The target is the outer-membrane lipoprotein carrier protein of a Gammaproteobacteria bacterium.

Target sequence: MPITPLIRRLLGTLLITASLTSHAGGGAAQLQNFYKETQTLRAQFTQIILNDDGQVTQRAEGTFYLSQPGRFRWEYIEPFIQLIIADGRNIWLYDEDLEQVTVKPQSSELGDTPALLLTQSVALDERFNIRELGNIKGVEWVELSPKATDSNFKRVRLGFSEQTLQAMELRDAFDQTTYLEFSNSQRNIRLKDELFRFVVPAGVDVVGEQQ

Starting nanobody, numbered sequentially along its chain: DVQLVESGGGLVQAGGSLRVSCAASGRTFIYKAMGWFRQAPGKEREFVAAINEGDGTTYYADSVKGRFTISRDSAKNTVYLQMNSLKPEDTAVYYCAASKMKLYMNKGIGALYYYWGQGTQVTVSS

Predicted starting complex, target first:
């Protein structure tokens, strides 16, 4: 009699213990943790863009800065200087060679800027079909496919390791694919607010509409 | 910039082994991954194996998995491909390649490799 209730409690405890020792978290769980736990980020990146024929159309390098909520700085350094800054209200694109600034309201659309996926703390399952791609050599991958049929992109894949964004792949509506690799990532460091403010350089044309 | 030179190709009997090498020179500290590709006559270039610099993670095409081993000697800036249990189907020019990007699922995409060697011929006779 006493043994049977105790055995049942031990089996229940063992099941709970086995559950606690199971590996938890896939790519989606790490993305949700990233939204919750990452207030700032600075990382170096390498970017390659392929057209729909698989030919390279861009190779670039730079630094990415993120400050939640809704602020980022995407700073291209090689081979050309370009800035993409989300200040929480507008997205600014500065092309140094063209001497041109483009501005648009920071909207819920995840258009040409993959960094917007990293700054949104909304329920992703409302806007995306979420598919786990699994663990590949220690990196957990998740794929997001827009539910909307008129989206600017077909899918994005995010790779996480140890709660840190490692890589990102974006396929746009025209079958161009952007490959991003992040390195030297520093999470939750202090970043100056000036990084997320854009000041239009003197003599530069501004195209678009602010919010 | 990085320059890559392959060596160690040659003629070998089916079932035999061969080791090819890729020596890197120049600004080698800028690459984050090295890979091997091969091209048989009349066929498209195909992925064989890759290794990431920092963590040493390796990748293999299904057709060579269990037979080929990629390895690296960082002190010599050299990557090796040990090829065992060779088959006539392994006959190809073997190219070394390097990327400034760490590789994941995209390891087989040749466009992501910035630098390429001239290739070394491997011929497996039946």

All structures and outcomes here come from computation, and none has been checked by experiment.

Q: How does M105L, in the binder's CDR3, affect the predicted favourability of binding?

A: It goes up. M105 rests against the target's L133, I136 and W141, and leucine keeps I136 and W141. Its less flexible side chain may settle more easily onto this hydrophobic patch. This mutant becomes the baseline.

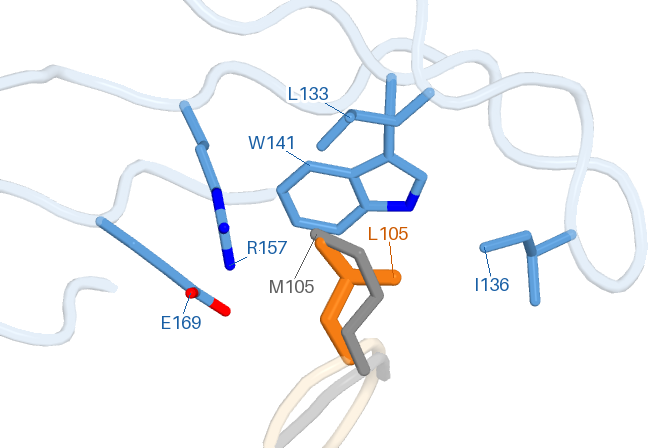
M105L is shown near target L133, I136 and W141, with the old side chain gray, the new one orange and target residues blue. In every panel, a dashed line is a polar contact in that particular model; a bond that most other predictions lack is treated as absent in the text.

Q: Does T57S, in CDR2, hurt binding?

A: Yes, predicted binding suffers badly. T57 lies against K137 in a target loop, and with serine no reliable binding arrangement emerges. Serine lacks only a methyl group, which may matter for packing against the lysine.

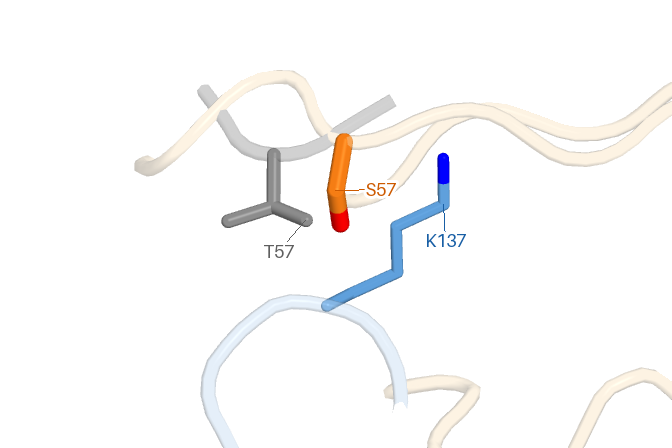
T57S is shown beside target K137.

Q: Does L105I+Y114I, both in CDR3, reduce affinity for the target?

A: Yes, computed affinity falls sharply. In the baseline, L105 meets target I136 and W141, while Y114 meets target I48 and R59. The mutant cannot be placed with confidence. Isoleucine is hydrophobic too, so shape may be the problem, but neither mutation can be blamed alone.

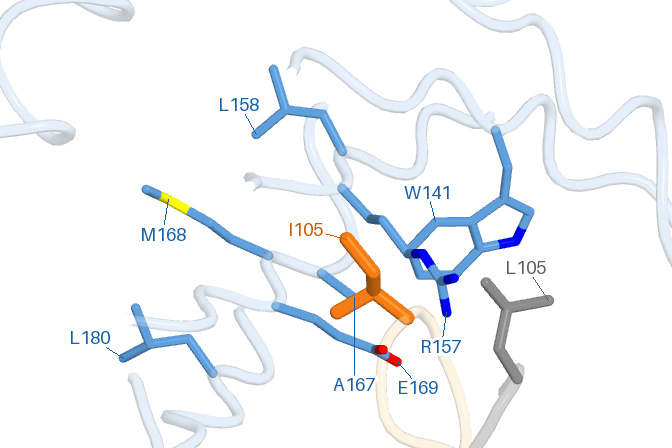
L105I is overlaid on the baseline pose near target W141, R157 and E169.

Q: Suppose L112V were present in CDR3. Would this be a poorer binder?

A: Yes, a far poorer one is predicted. L112 touches the target's strand residues I48, L50 and Y179, and the mutant's placement is uncertain. Valine, a carbon shorter, probably cannot reach across this nonpolar surface.

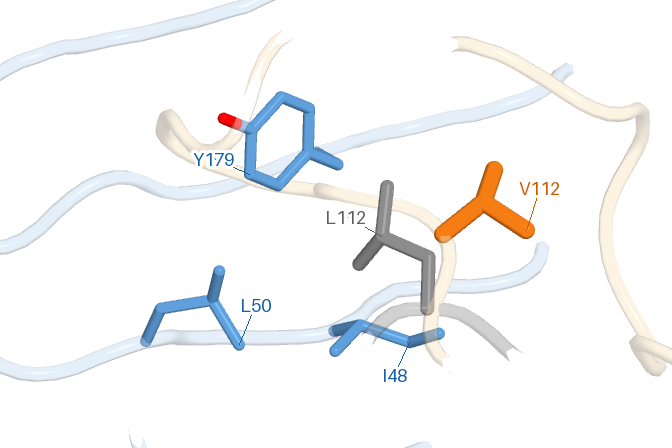
L112V is overlaid on the baseline pose near target I48, L50 and Y179.

Q: Might K32N+M101K, in CDR1 and CDR3, make this a weaker binder?

A: Yes, much weaker in the model. K32 forms a salt bridge with target E181 and a hydrogen bond to S183, while binder M101 nestles among target T46, Q47, I48, Y179, L180 and E181. No convincing complex remains. Losing the charge pair, burying a new charge, or both could be responsible.

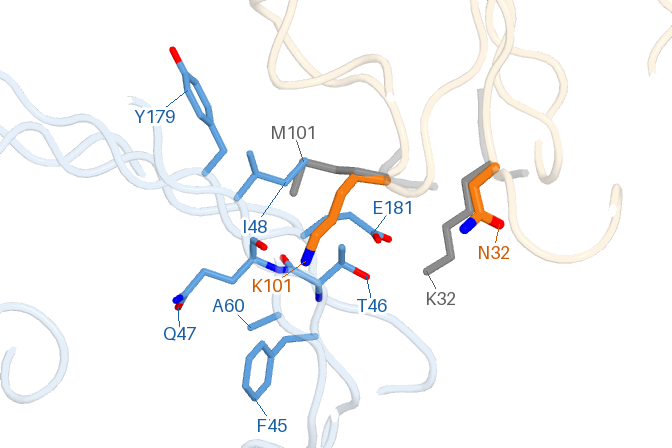
K32N+M101K is overlaid on the baseline pose near target T46, I48, Y179 and E181.

Q: What does L112P do to the computed favourability of binding?

A: It goes far down. Leucine's packing against target I48, L50 and Y179 gives way to an unresolved interface. Proline has less reach and also constrains the backbone, and either could spoil the fit.

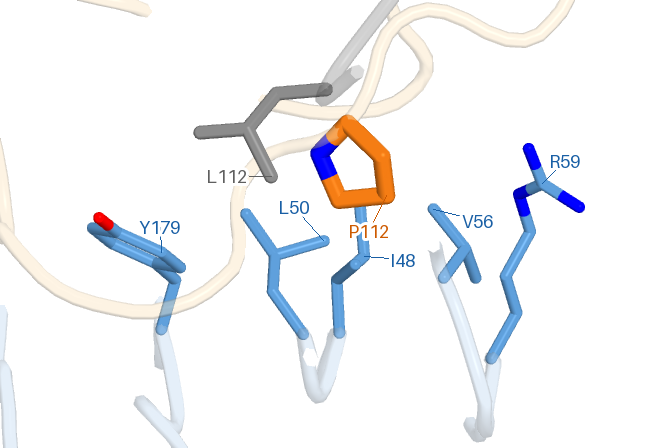
L112P is overlaid on the baseline pose near target I48, L50 and Y179.

Q: Does L105R hurt binding?

A: Yes, the predicted harm is large. L105 sits on target I136 and W141, whereas the arginine mutant finds no dependable position. A long, charged side chain seems ill suited to these hydrophobic partners.

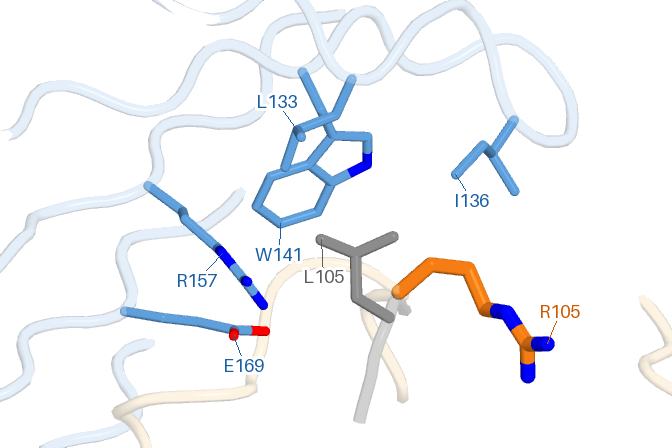
L105R is overlaid on the baseline pose near target I136, W141 and R157.

Q: Does A111D+Y114S, in CDR3, reduce affinity?

A: Yes, expected affinity drops steeply. A111 touches target L50, and binder Y114 covers target I48 and R59; the mutant's contacts are uncertain. Aspartate brings charge toward a leucine and serine removes an aromatic surface, though their effects cannot be separated here.

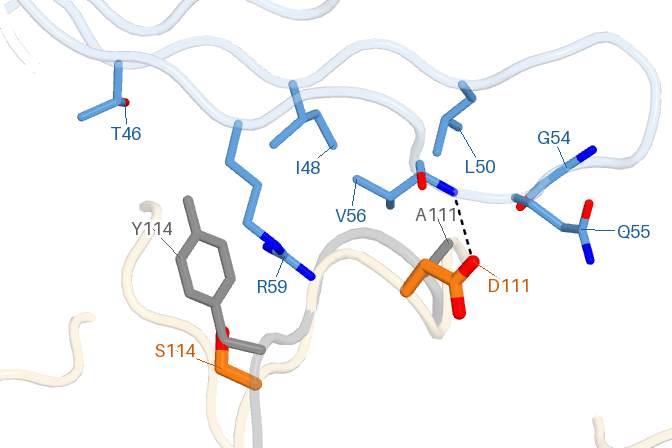
A111D+Y114S is shown with target I48, L50 and R59.

Q: Suppose CDR2 carried E53W+T57D. Would the nanobody bind more poorly?

A: No, it is predicted to bind better. Position 53 makes no lasting target contact as either residue, and D57 packs against target K137 as threonine does. Elsewhere, binder Y104 loses its hydrogen bond and packing with target Q166. Aspartate may complement the lysine's charge, but no salt bridge appears and neither mutation can take sole credit. Both join M105L in the baseline.

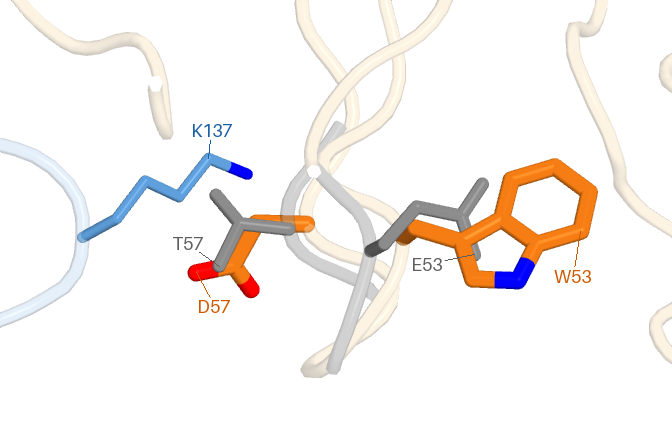
E53W+T57D is shown with target K137.

Q: Could you tell me whether K102T, in CDR3, weakens binding?

A: It does, greatly, in the prediction. K102 packs against target E181, while threonine hydrogen-bonds to it through backbone and side chain. Binder M101 loses contact with E181, binder L105 gains target E169, and binder A111 gains a backbone hydrogen bond to target R59. These contacts do not explain the decline, and added hydrogen bonds are no guarantee of improvement.

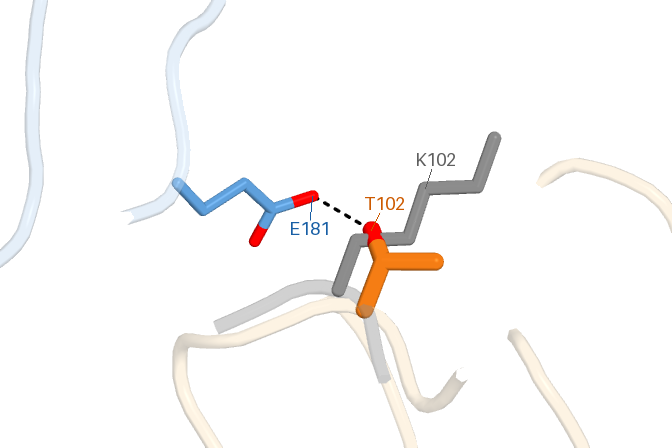
K102T is shown beside target E181.

Q: How is the modelled favourability of binding affected by K107P, in CDR3?

A: It rises. Neither lysine nor proline holds a steady contact with the target, but the neighbours shift. Binder K102 trades packing on target E181 for a backbone hydrogen bond, and binder Y104 hydrogen-bonds to E181 and packs on target Q166 again. Binder M101 and L105 lose contact with target E181 and I136, respectively. Proline may stiffen the loop in a useful shape. K107P is added to the baseline.

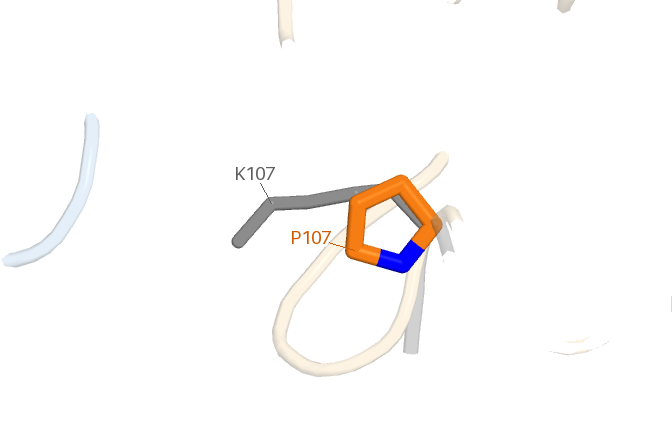
K107P is shown with no target residue close enough to draw.

Q: Is L112K harmful to binding?

A: Yes, severely so by prediction. L112 lies against target I48 and Y179, and lysine leaves the complex poorly defined. Taken with valine and proline, this suggests that the site needs both leucine's reach and its nonpolar character.

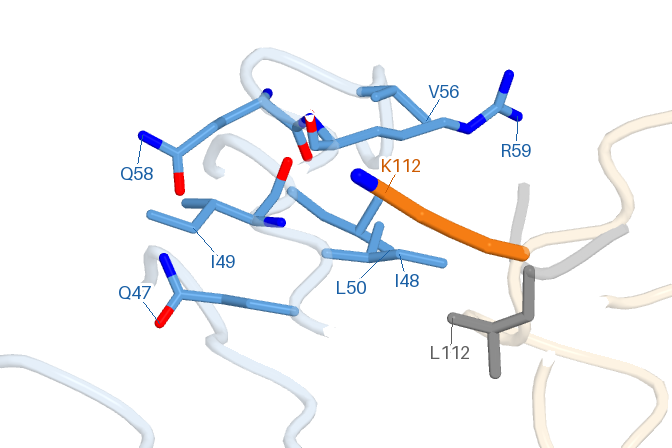
L112K is overlaid on the baseline pose near target I48, L50 and R59.

Q: Does A111W lower affinity for the target?

A: Yes, modelled affinity is much lower. A111 packs against target L50 and makes a backbone hydrogen bond to R59. The mutant has no trustworthy placement, perhaps because tryptophan is too bulky for such a close approach.

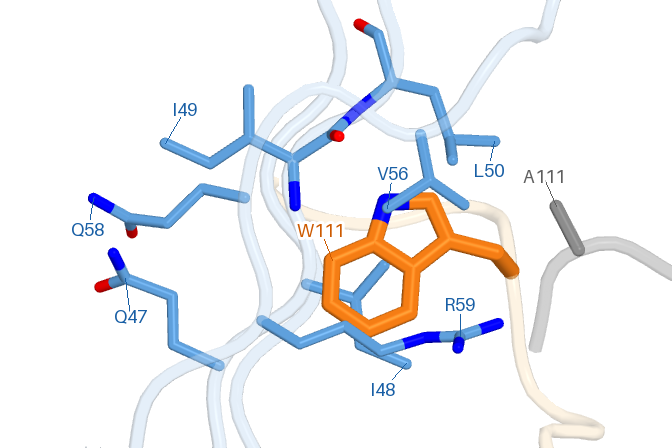
A111W is overlaid on the baseline pose near target L50, V56 and R59.

Q: Suppose M101H were introduced. Would binding be poorer?

A: Yes, it is expected to be far poorer. M101 fits among target T46, Q47, I48, Y179 and L180, and with histidine no clear fit is found. A rigid, polar ring probably cannot follow these strands as flexible methionine does.

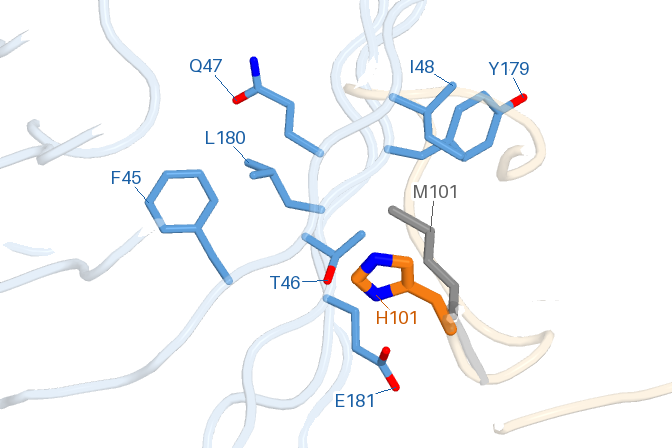
M101H is overlaid on the baseline pose near target T46, I48 and Y179.

Q: Might K100S+L105D, in CDR3, give a weaker binder?

A: Yes, a much weaker one as computed. K100 forms a salt bridge with target E61, and binder L105 now touches target W141 and E169. The mutant's binding mode is unclear. Serine removes the charge pair and aspartate could repel E169, so either may contribute.

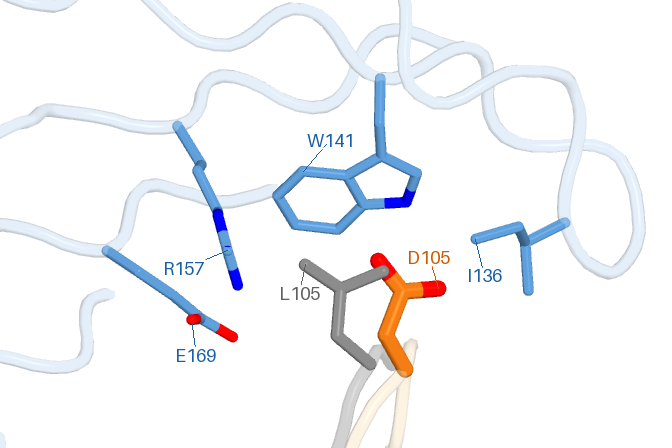
L105D is overlaid on the baseline pose near target W141, R157 and E169.

Q: How does the predicted favourability of binding respond to Y113K, in CDR3?

A: It falls a long way. Y113 makes a backbone hydrogen bond to target R59, and the mutant cannot be positioned reliably. Lysine could keep a backbone bond, so that contact alone offers no explanation; repulsion from the arginine is one possibility.

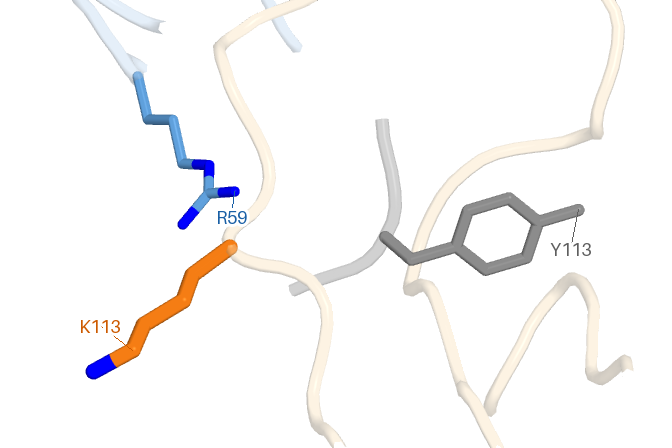
Y113K is overlaid on the baseline pose beside target R59.

Q: Does Y59E, in the binder's CDR2, hurt binding?

A: Yes, computed binding is far worse. Y59 leans on target K137, and glutamate yields no well-defined complex. Although its charge is opposite to the lysine's, the broad aromatic surface appears to matter more here.

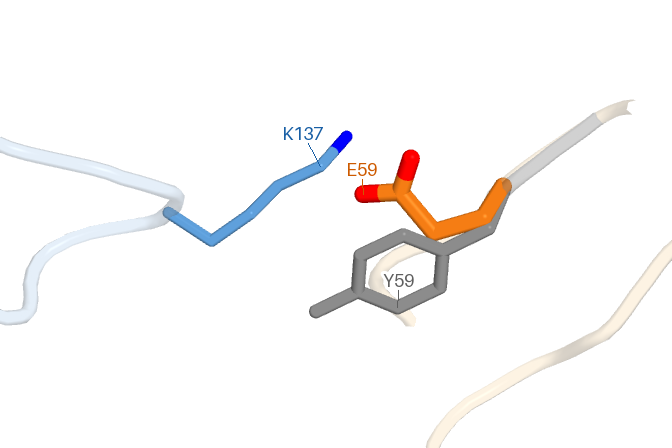
Y59E is overlaid on the baseline pose beside target K137.

Q: Does N106M, in CDR3, reduce affinity?

A: Yes, the predicted reduction is large. In the baseline, N106 hydrogen-bonds to target E169. Methionine's side chain cannot donate such a bond, which may be why the mutant has no convincing bound arrangement.

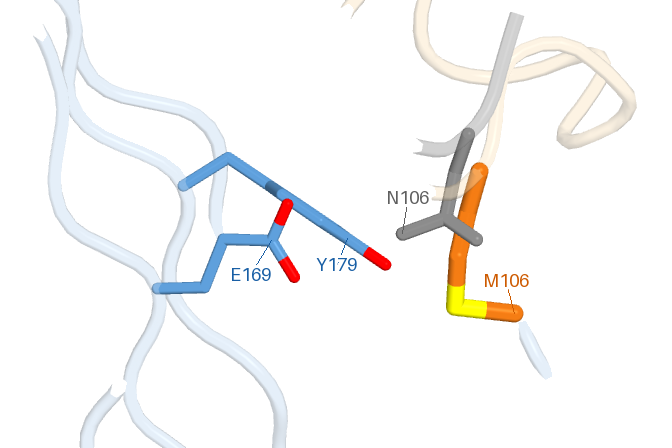
N106M is shown with target E169 and Y179.

The best design of the series carries E53W+T57D+M105L+K107P. It has a confidently modelled interface and is predicted to bind far better than the starting nanobody.

Its sequence: DVQLVESGGGLVQAGGSLRVSCAASGRTFIYKAMGWFRQAPGKEREFVAAINWGDGDTYYADSVKGRFTISRDSAKNTVYLQMNSLKPEDTAVYYCAASKMKLYLNPGIGALYYYWGQGTQVTVSS

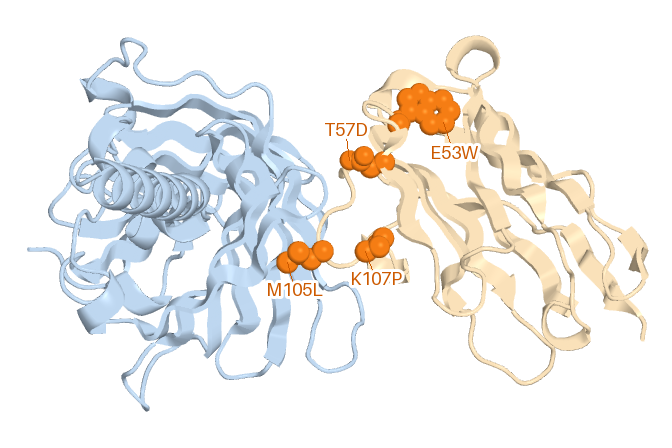
The whole final complex is shown with the target pale blue, the binder pale orange and the side chains that differ from the start as orange spheres.

Against this target, the predictions favour a CDR3 that lays well-fitted hydrophobic side chains on the strands. Binder M101 and L112 cover target I48 and Y179, binder Y104 and L105 meet target W141, a small A111 sits by target L50, and binder Y114 lies on target I48 and R59. Polar contacts surround them: binder K32 and K100 pair with target E181 and E61, binder N106 bonds to target E169, and backbone hydrogen bonds reach target R59 and E181. Within this loop, lysine is preferred to threonine at 102, and proline to lysine at 107. In CDR2, the predictions favour Y59 against target K137, along with the combination of W53 and D57.

They argue against charge at binder positions 59, 105, 112 and 113, shorter side chains at 112, bulk at 111, histidine at 101, methionine at 106 and serine at 57.